How can a binder hold on to a patch that is both oily and positively charged? The site on YcgZ, a two-component-system connector protein from Erwiniaceae, is mostly helical and mixes leucine, isoleucine and methionine with lysine and arginine. Nonpolar side chains favor burial, while charged ones need water or a polar partner. The binder here is a 123-residue nanobody. All structures and binding effects described are predicted by computation, and none is measured.

Target sequence: MRNNTAGNPEAVNSSVTRLIMTSTPTQQETLGEIVVEILSAGKTLNRKSLCMSLLARADRASSAEVEQHYQKLIGLLLR

Starting nanobody: QVQLQESGGGLVQAGGSLRLSCAASERLSSIFLVGWFRQAPGREREFLAQIVPRIGLTYYAESVKDRTTISRDNAKNTVYLEMNNLNADDTGIYFCAALLPSSDNGDGDFDYWGQGTQVTVSS

Structure prediction before any mutation:
Amino acid sequence: MRNNTAGNPEAVNSSVTRLIMTSTPTQQETLGEIVVEILSAGKTLNRKSLCMSLLARADRASSAEVEQHYQKLIGLLLR
Amino acid sequence: QVQLQESGGGLVQAGGSLRLSCAASERLSSIFLVGWFRQAPGREREFLAQIVPRIGLTYYAESVKDRTTISRDNAKNTVYLEMNNLNADDTGIYFCAALLPSSDNGDGDFDYWGQGTQVTVSS
Repeated sequence: MRNNTAGNPEAVNSSVTRLIMTSTPTQQETLGEIVVEILSAGKTLNRKSLCMSLLARADRASSAEVEQHYQKLIGLLLR
Repeated sequence: QVQLQESGGGLVQAGGSLRLSCAASERLSSIFLVGWFRQAPGREREFLAQIVPRIGLTYYAESVKDRTTISRDNAKNTVYLEMNNLNADDTGIYFCAALLPSSDNGDGDFDYWGQGTQVTVSS
């Protein structure tokens, strides 16, 4: 599907968003996102809820690199 | 609701190996953690190893990591524990346990436990 990219601020924002989402975030960035997500949903924050969020993200990962990023975080949380 | 069945216990000579099986009544992919524990009479239950069946991630107790392997076969809904170079201190009842995504428990308490299988190490 062709995005509306030429000279359109919304198209530029979409391109920047997509570029940001294709780069692998740091472990701190990912954990921070998940913590805020869990707390904002009113869920209990613990190793299990963090790991369940990471597993869900790994299932939807766009690449093996991103999947491995989430799996590595699960490993750190369960050590 | 998950039922766990351990098998493979029995009498083993010192220096030998054990290979235990934990068959689950549900698909392993629906379980967050499966752990192996053991308990000698009059002693506290001891954690040995755990696995995240969906991704194969493992963690081992420091005291046994050099001679222990946990693995799974998702097609058979079974988790395995192998331990080599057995000695008398390895005698006890071995349990597998499961922690479900949907339970109220965190990662410290497992939801479901098997009945256990006895392992006796003779000299």

Numbering runs sequentially along each chain and follows no antibody scheme. Every substitution is in the nanobody, and each mutant is built on and compared with the running best, initially the starting design.

In CDR2, the binder's I55 rests against target L55, Q71 and I74. What does I55->L, which only moves a branch point, do?

Result: Predicted affinity falls. The leucine touches the same target residues, but binder P101 loses its backbone hydrogen bond to target K48. Side-chain shape may affect how the nanobody sits, though the local contacts do not explain the loss.

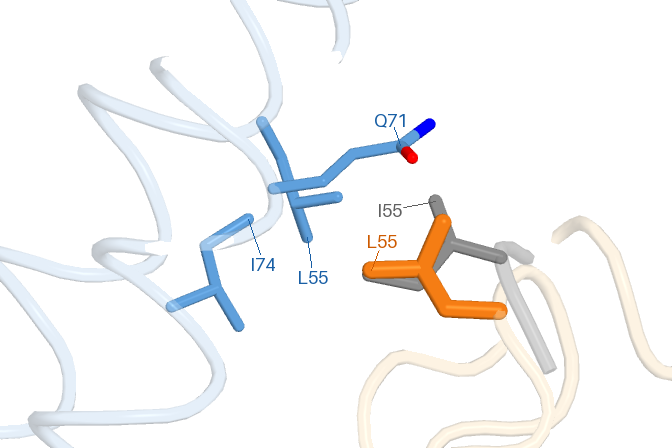
I55->L beside target L55, Q71 and I74, with the old side chain gray, the new one orange and target residues blue. The close-ups each come from a single predicted structure, whose polar contacts are dashed; the text follows the consensus of the predictions, so the two can differ.

Neither G108 nor F110 in the binder's CDR3 steadily touches the target. What comes of G108->F with F110->Y?

Result: The mutant is predicted to bind better and becomes the running best. F108 lies against target R47, K48 and L78, while Y110 makes no lasting contact. The ring probably covers the leucine and the nonpolar stems of the basic residues, offsetting hydrogen bonds lost between CDR3 and target K48, but neither substitution is tested alone.

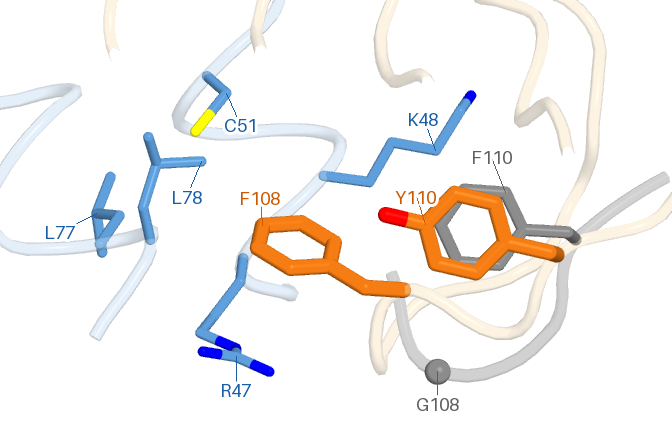
G108->F and F110->Y, with target R47, K48, C51, L77 and L78.

The binder's F32, in CDR1, contacts target K48, C51, M52 and L55, and its Q50, in CDR2, hydrogen-bonds to the backbone of target L78. How do F32->W and Q50->W fare?

Result: There is a predicted loss. W32 keeps only target M52 and L55, while W50 retains the hydrogen bond and reaches target I74. The nanobody shifts and gives up several CDR2 contacts, suggesting that one or both tryptophans are too bulky.

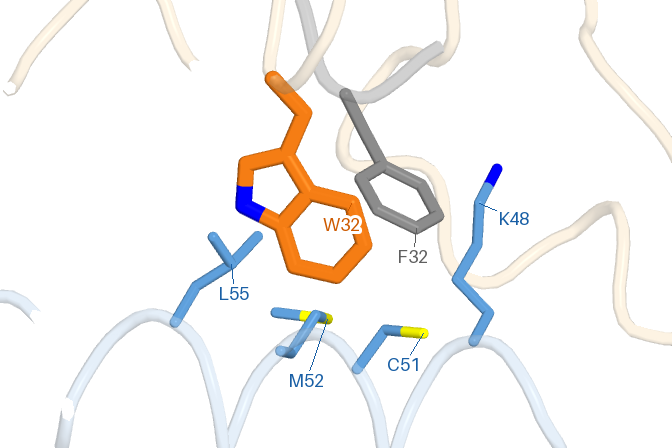
F32->W near target K48, C51, M52 and L55.

Binder L57, in CDR2, leans on target I74, and binder D107, in CDR3, forms a salt bridge with target R47. What follows from L57->F and D107->N?

Result: Predicted affinity falls sharply. F57 trades target I74 for G75 and L78, and the uncharged N107 has no steady partner. The missing salt bridge, a poorly fitting ring or both could be responsible.

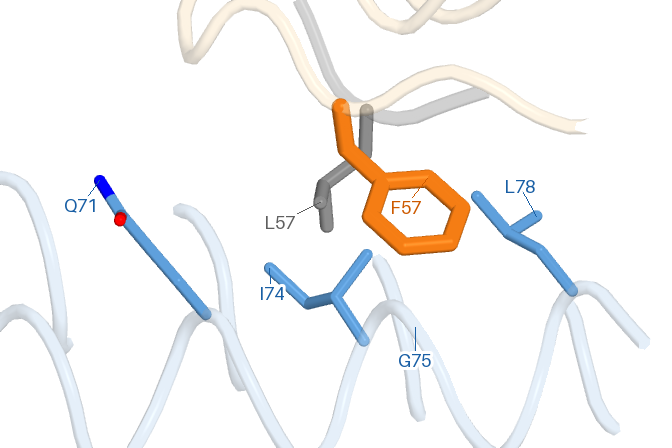
L57->F among target Q71, I74, G75 and L78.

Binder F32 still sits against target K48, C51, M52 and L55. What does the smaller side chain of F32->L bring?

Result: The predicted effect is positive, making this the running best. L32 gives up target L55 but keeps the rest, and binder F108 now reaches target C51. A compact hydrophobic residue may leave room for that ring to settle.

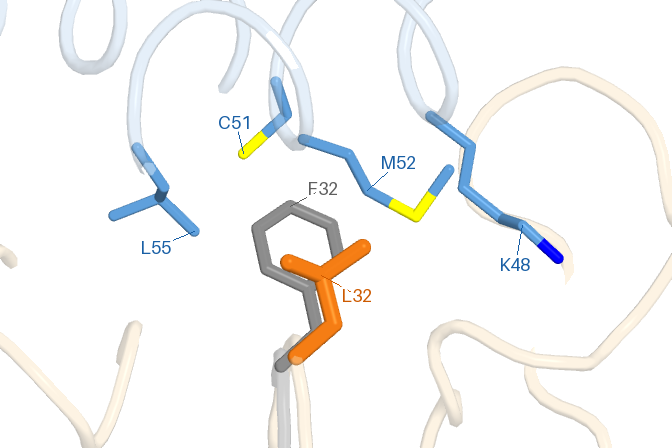
F32->L with target K48, C51, M52 and L55.

Binder D107 holds target R47 by a salt bridge and a hydrogen bond to its backbone, while binder F108 spans target R47, K48, C51, L77 and L78. What happens with D107->N and F108->G?

Result: This mutant is expected to be a weaker binder. N107 only grazes target N46 and R47, and G108 offers just a backbone hydrogen bond to target R47. Charge pairing and nonpolar cover vanish together, so their shares of the loss are unknown.

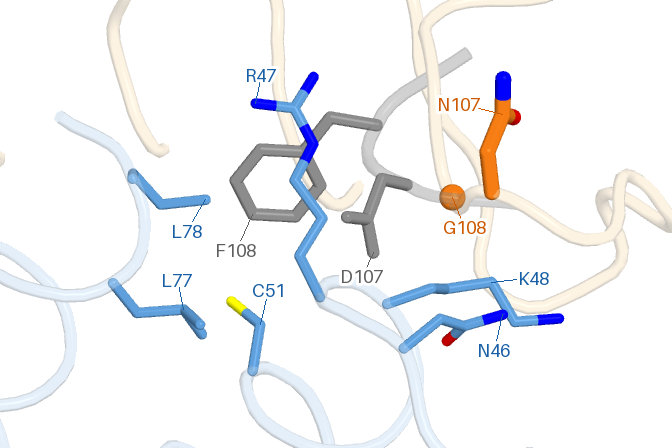
D107->N and F108->G beside target N46, R47, K48, C51, L77 and L78.

In the binder's CDR3, L99 touches target K48, P101 bonds to it through the backbone and contacts target M52, and G106 brushes target N46 and K48. What do the acids of L99->D, P101->E and G106->E do?

Result: Predicted affinity is about unchanged, so the running best stays. D99 forms a salt bridge with target K48, E101 keeps target M52, and the E106 backbone bonds to target N46. Binder residues 101 and 103 lose their backbone bonds to target K48, which may cancel the benefit.

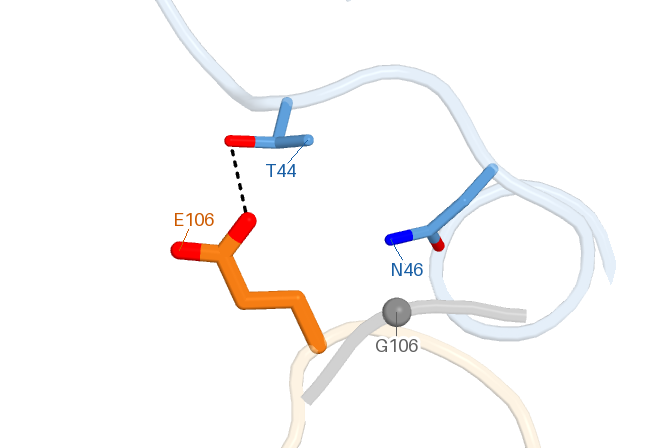
G106->E next to target T44 and N46.

Binder L32 nestles against target K48, C51 and M52. How is the long, charged side chain of L32->R received?

Result: The mutant is predicted to bind far worse, and no reliable binding arrangement emerges. Arginine would presumably bring a positive charge onto a nonpolar surface beside a lysine.

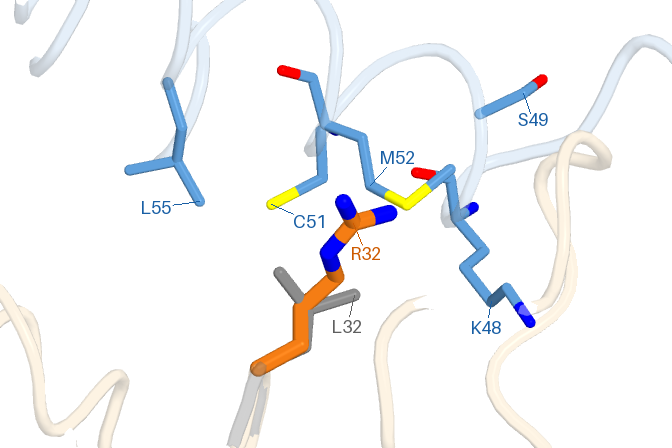
L32->R laid onto the earlier design's pose, with target K48, S49, C51, M52 and L55.

Binder L57 now meets target I74, G75 and L78, binder S102 skims target K48, and binder F108 covers target R47, K48, C51, L77 and L78. What is the effect of L57->Y, S102->H and F108->G?

Result: A large predicted loss follows. Y57 keeps only target G75, H102 finds no steady partner, and G108 hardly reaches target R47. Reduced hydrophobic packing at both 57 and 108 is a likely cause, though the substitutions cannot be separated.

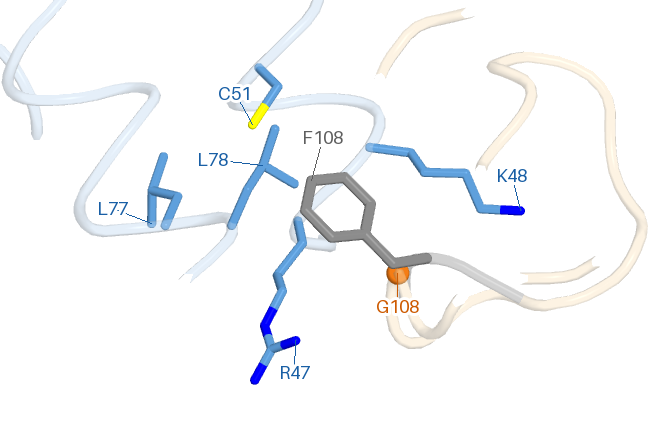
F108->G with target R47, K48, C51, L77 and L78.

Binder D107 is paired with target R47. What does reversing its charge through D107->K do?

Result: Predicted affinity falls steeply. K107 merely brushes target K48, and binder F108 slips off target L77. With only one substitution, the likely reading is that attraction to this basic patch has become repulsion.

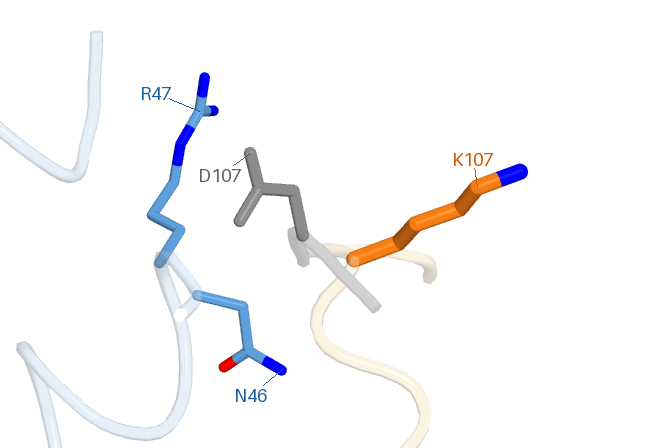
D107->K near target N46 and R47.

Binder Y59, in CDR2, lies on target L78 and R79, and binder P101 engages target K48 and M52. What about Y59->K with P101->F?

Result: The predicted effect is roughly neutral, and neither is kept. K59 retains both partners, probably through its hydrocarbon stem. F101 keeps the backbone bond and adds target L55, but binder L32 loses target C51 and M52, so packing may simply be redistributed.

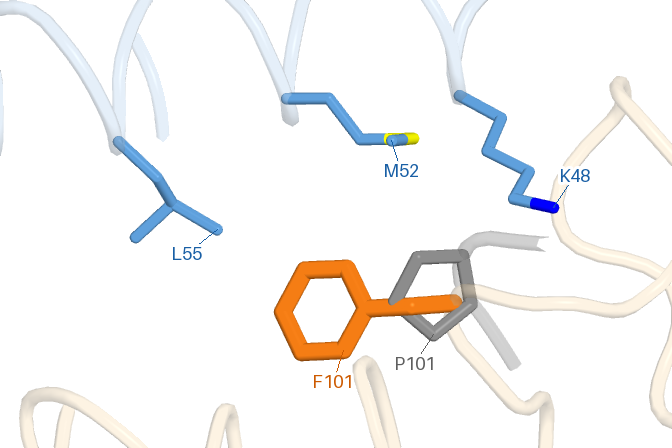
P101->F beside target K48, M52 and L55.

Binder G106 is only lightly in touch with target N46 and K48. What does G106->E do by itself?

Result: Predicted affinity holds about level, and the running best stands. The glutamate only grazes target N46, suggesting that a charge without a close partner adds little.

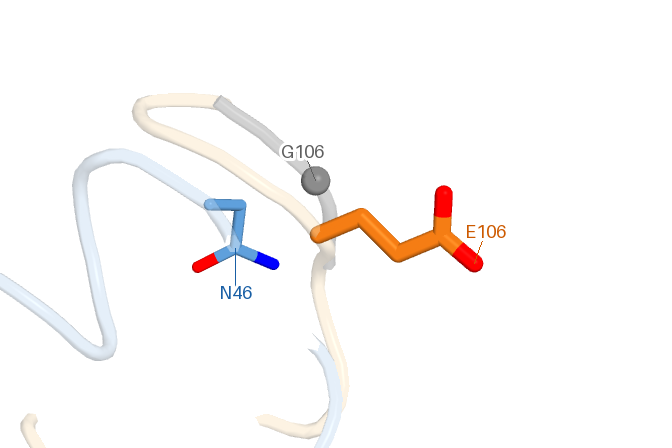
G106->E with target N46.

Binder L32 contacts target K48, C51 and M52, and binder Y59 contacts target L78 and R79. How does the design respond to L32->H and Y59->T?

Result: It is expected to be a much weaker binder, and its placement on the target becomes uncertain. A polar histidine may suit position 32 poorly, as arginine did, but the short threonine could also contribute.

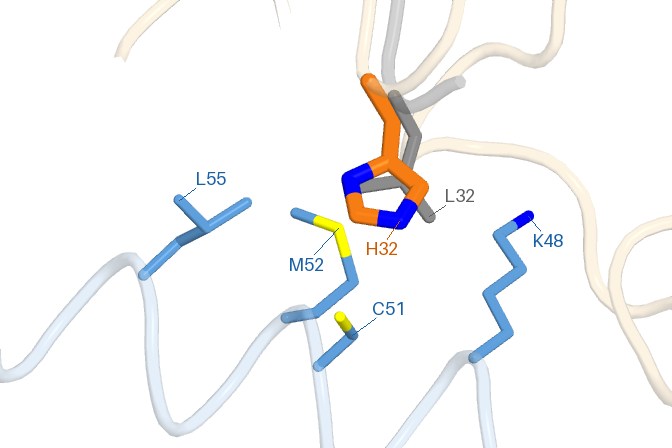
L32->H among target K48, C51, M52 and L55.

Binder V52, in CDR2, touches target L55 and L78, binder G106 skims target N46 and K48, and binder F108 lies across target R47, K48, C51, L77 and L78. Where do V52->G, G106->N and F108->Y lead?

Result: The predicted effect is strongly negative, with no dependable model of the complex. Removing the valine could leave a cavity, and the tyrosine hydroxyl could be awkward to bury, but these remain guesses.

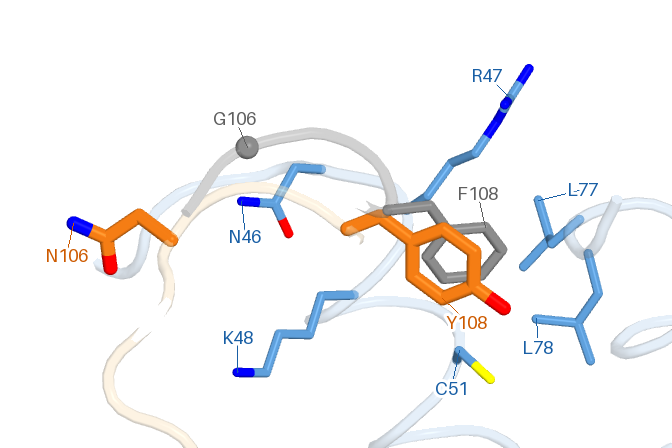
F108->Y and G106->N, with target N46, R47, K48, C51, L77 and L78.

Binder I55 rests on target L55, Q71 and I74, and binder L99 on target K48. What do I55->R and L99->V change?

Result: The mutant is predicted to bind about as well and is not carried forward. V99 still touches target K48. R55 reaches target A58, forms salt bridges with target D59 and E67, and hydrogen-bonds to target Q71. These polar contacts may just repay the lost packing.

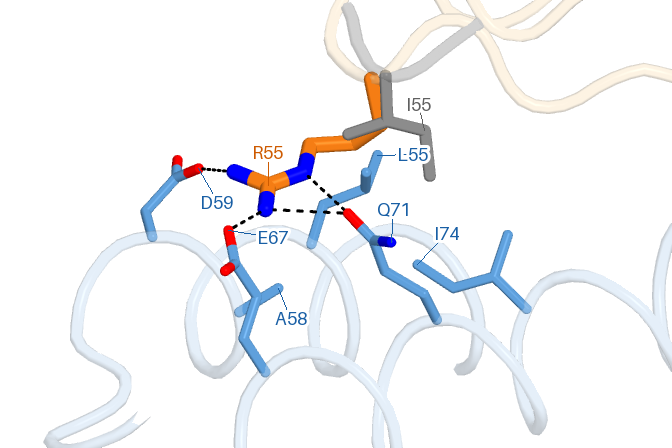
I55->R with target L55, A58, D59, E67, Q71 and I74.

Binder P53, in CDR2, has no steady target contact, binder P101 engages target K48 and M52, and binder G106 brushes target N46 and K48. What comes of P53->V, P101->E and G106->E?

Result: A predicted gain makes this the running best. V53 stays out of contact, E101 keeps the proline's interactions, and the E106 backbone bonds to target N46. Binder Q50 and framework residue F47 pick up target R79. Both glutamates appeared earlier with L99->D for no gain, so either the valine helps indirectly, perhaps by relaxing CDR2, or that aspartate masked a benefit.

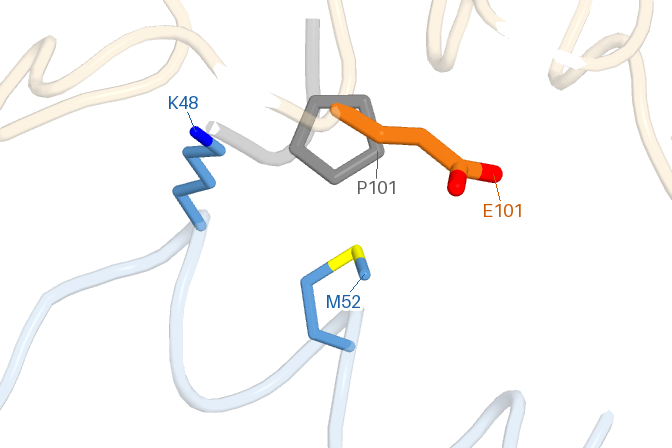
P101->E next to target K48 and M52.

Binder E101 engages target K48 and M52, binder E106 bonds to target N46, and binder D107 pairs with target R47. What is the outcome of E101->L, E106->D and D107->L?

Result: Predicted affinity barely moves, and the running best is retained. L101 preserves the glutamate's contacts, D106 hydrogen-bonds to the backbone of target R47 and K48, and L107 lies against target R47, K48 and L77. The salt bridge seems replaceable here, perhaps because a neighboring acid and new packing compensate.

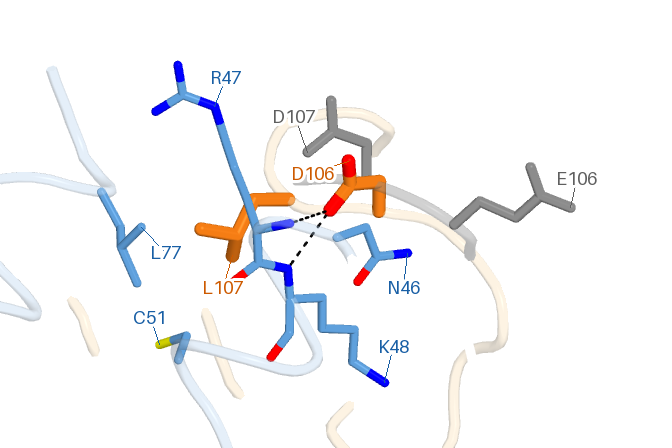
D107->L and E106->D, with the old binder laid onto the new pose beside target N46, R47, K48, C51 and L77.

The overall best design carries F32->L, P53->V, P101->E, G106->E, G108->F and F110->Y. It is predicted to bind far better than the starting nanobody, with a confidently modelled interface.

Final nanobody: QVQLQESGGGLVQAGGSLRLSCAASERLSSILLVGWFRQAPGREREFLAQIVVRIGLTYYAESVKDRTTISRDNAKNTVYLEMNNLNADDTGIYFCAALLESSDNEDFDYDYWGQGTQVTVSS

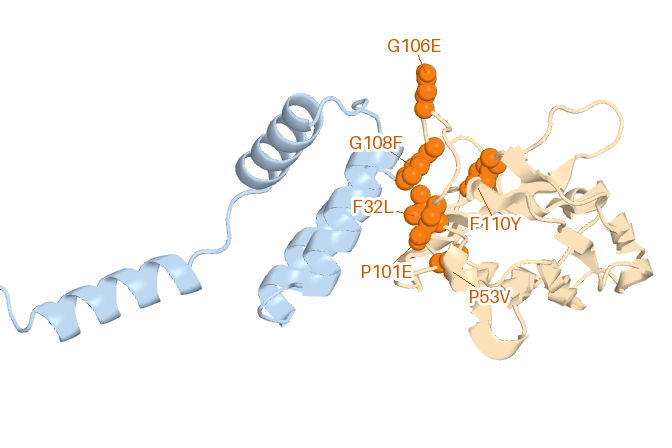
The whole final complex, with the target pale blue, the binder pale orange and side chains that differ from the start as orange spheres.

The predictions favor well-fitted nonpolar cover with an acidic CDR3 alongside. Binder position 32, facing target K48 and M52, does best with a compact hydrophobic leucine. Phenylalanine at binder 108, covering target R47, K48, C51 and L77, also appears valuable, though it is never varied alone. In CDR2, the favored design keeps V52, I55 and L57 over target L55, I74 and L78, with Q50 and Y59 at target L78 and R79.

At the basic patch, the predictions favor aspartate at binder 107 opposite target R47, although leucine is tolerated in a mutant with aspartate at 106. Binder 101 bonds to target K48 through its backbone and accepts varied side chains. Positive charge at binder 32 or 107 is the clearest thing to avoid, and leucine at 55 is also disfavored. Tryptophan or histidine at 32, aromatic rings at 57 and a return to glycine at 108 warrant caution, since each accompanies a predicted loss in combination with other substitutions.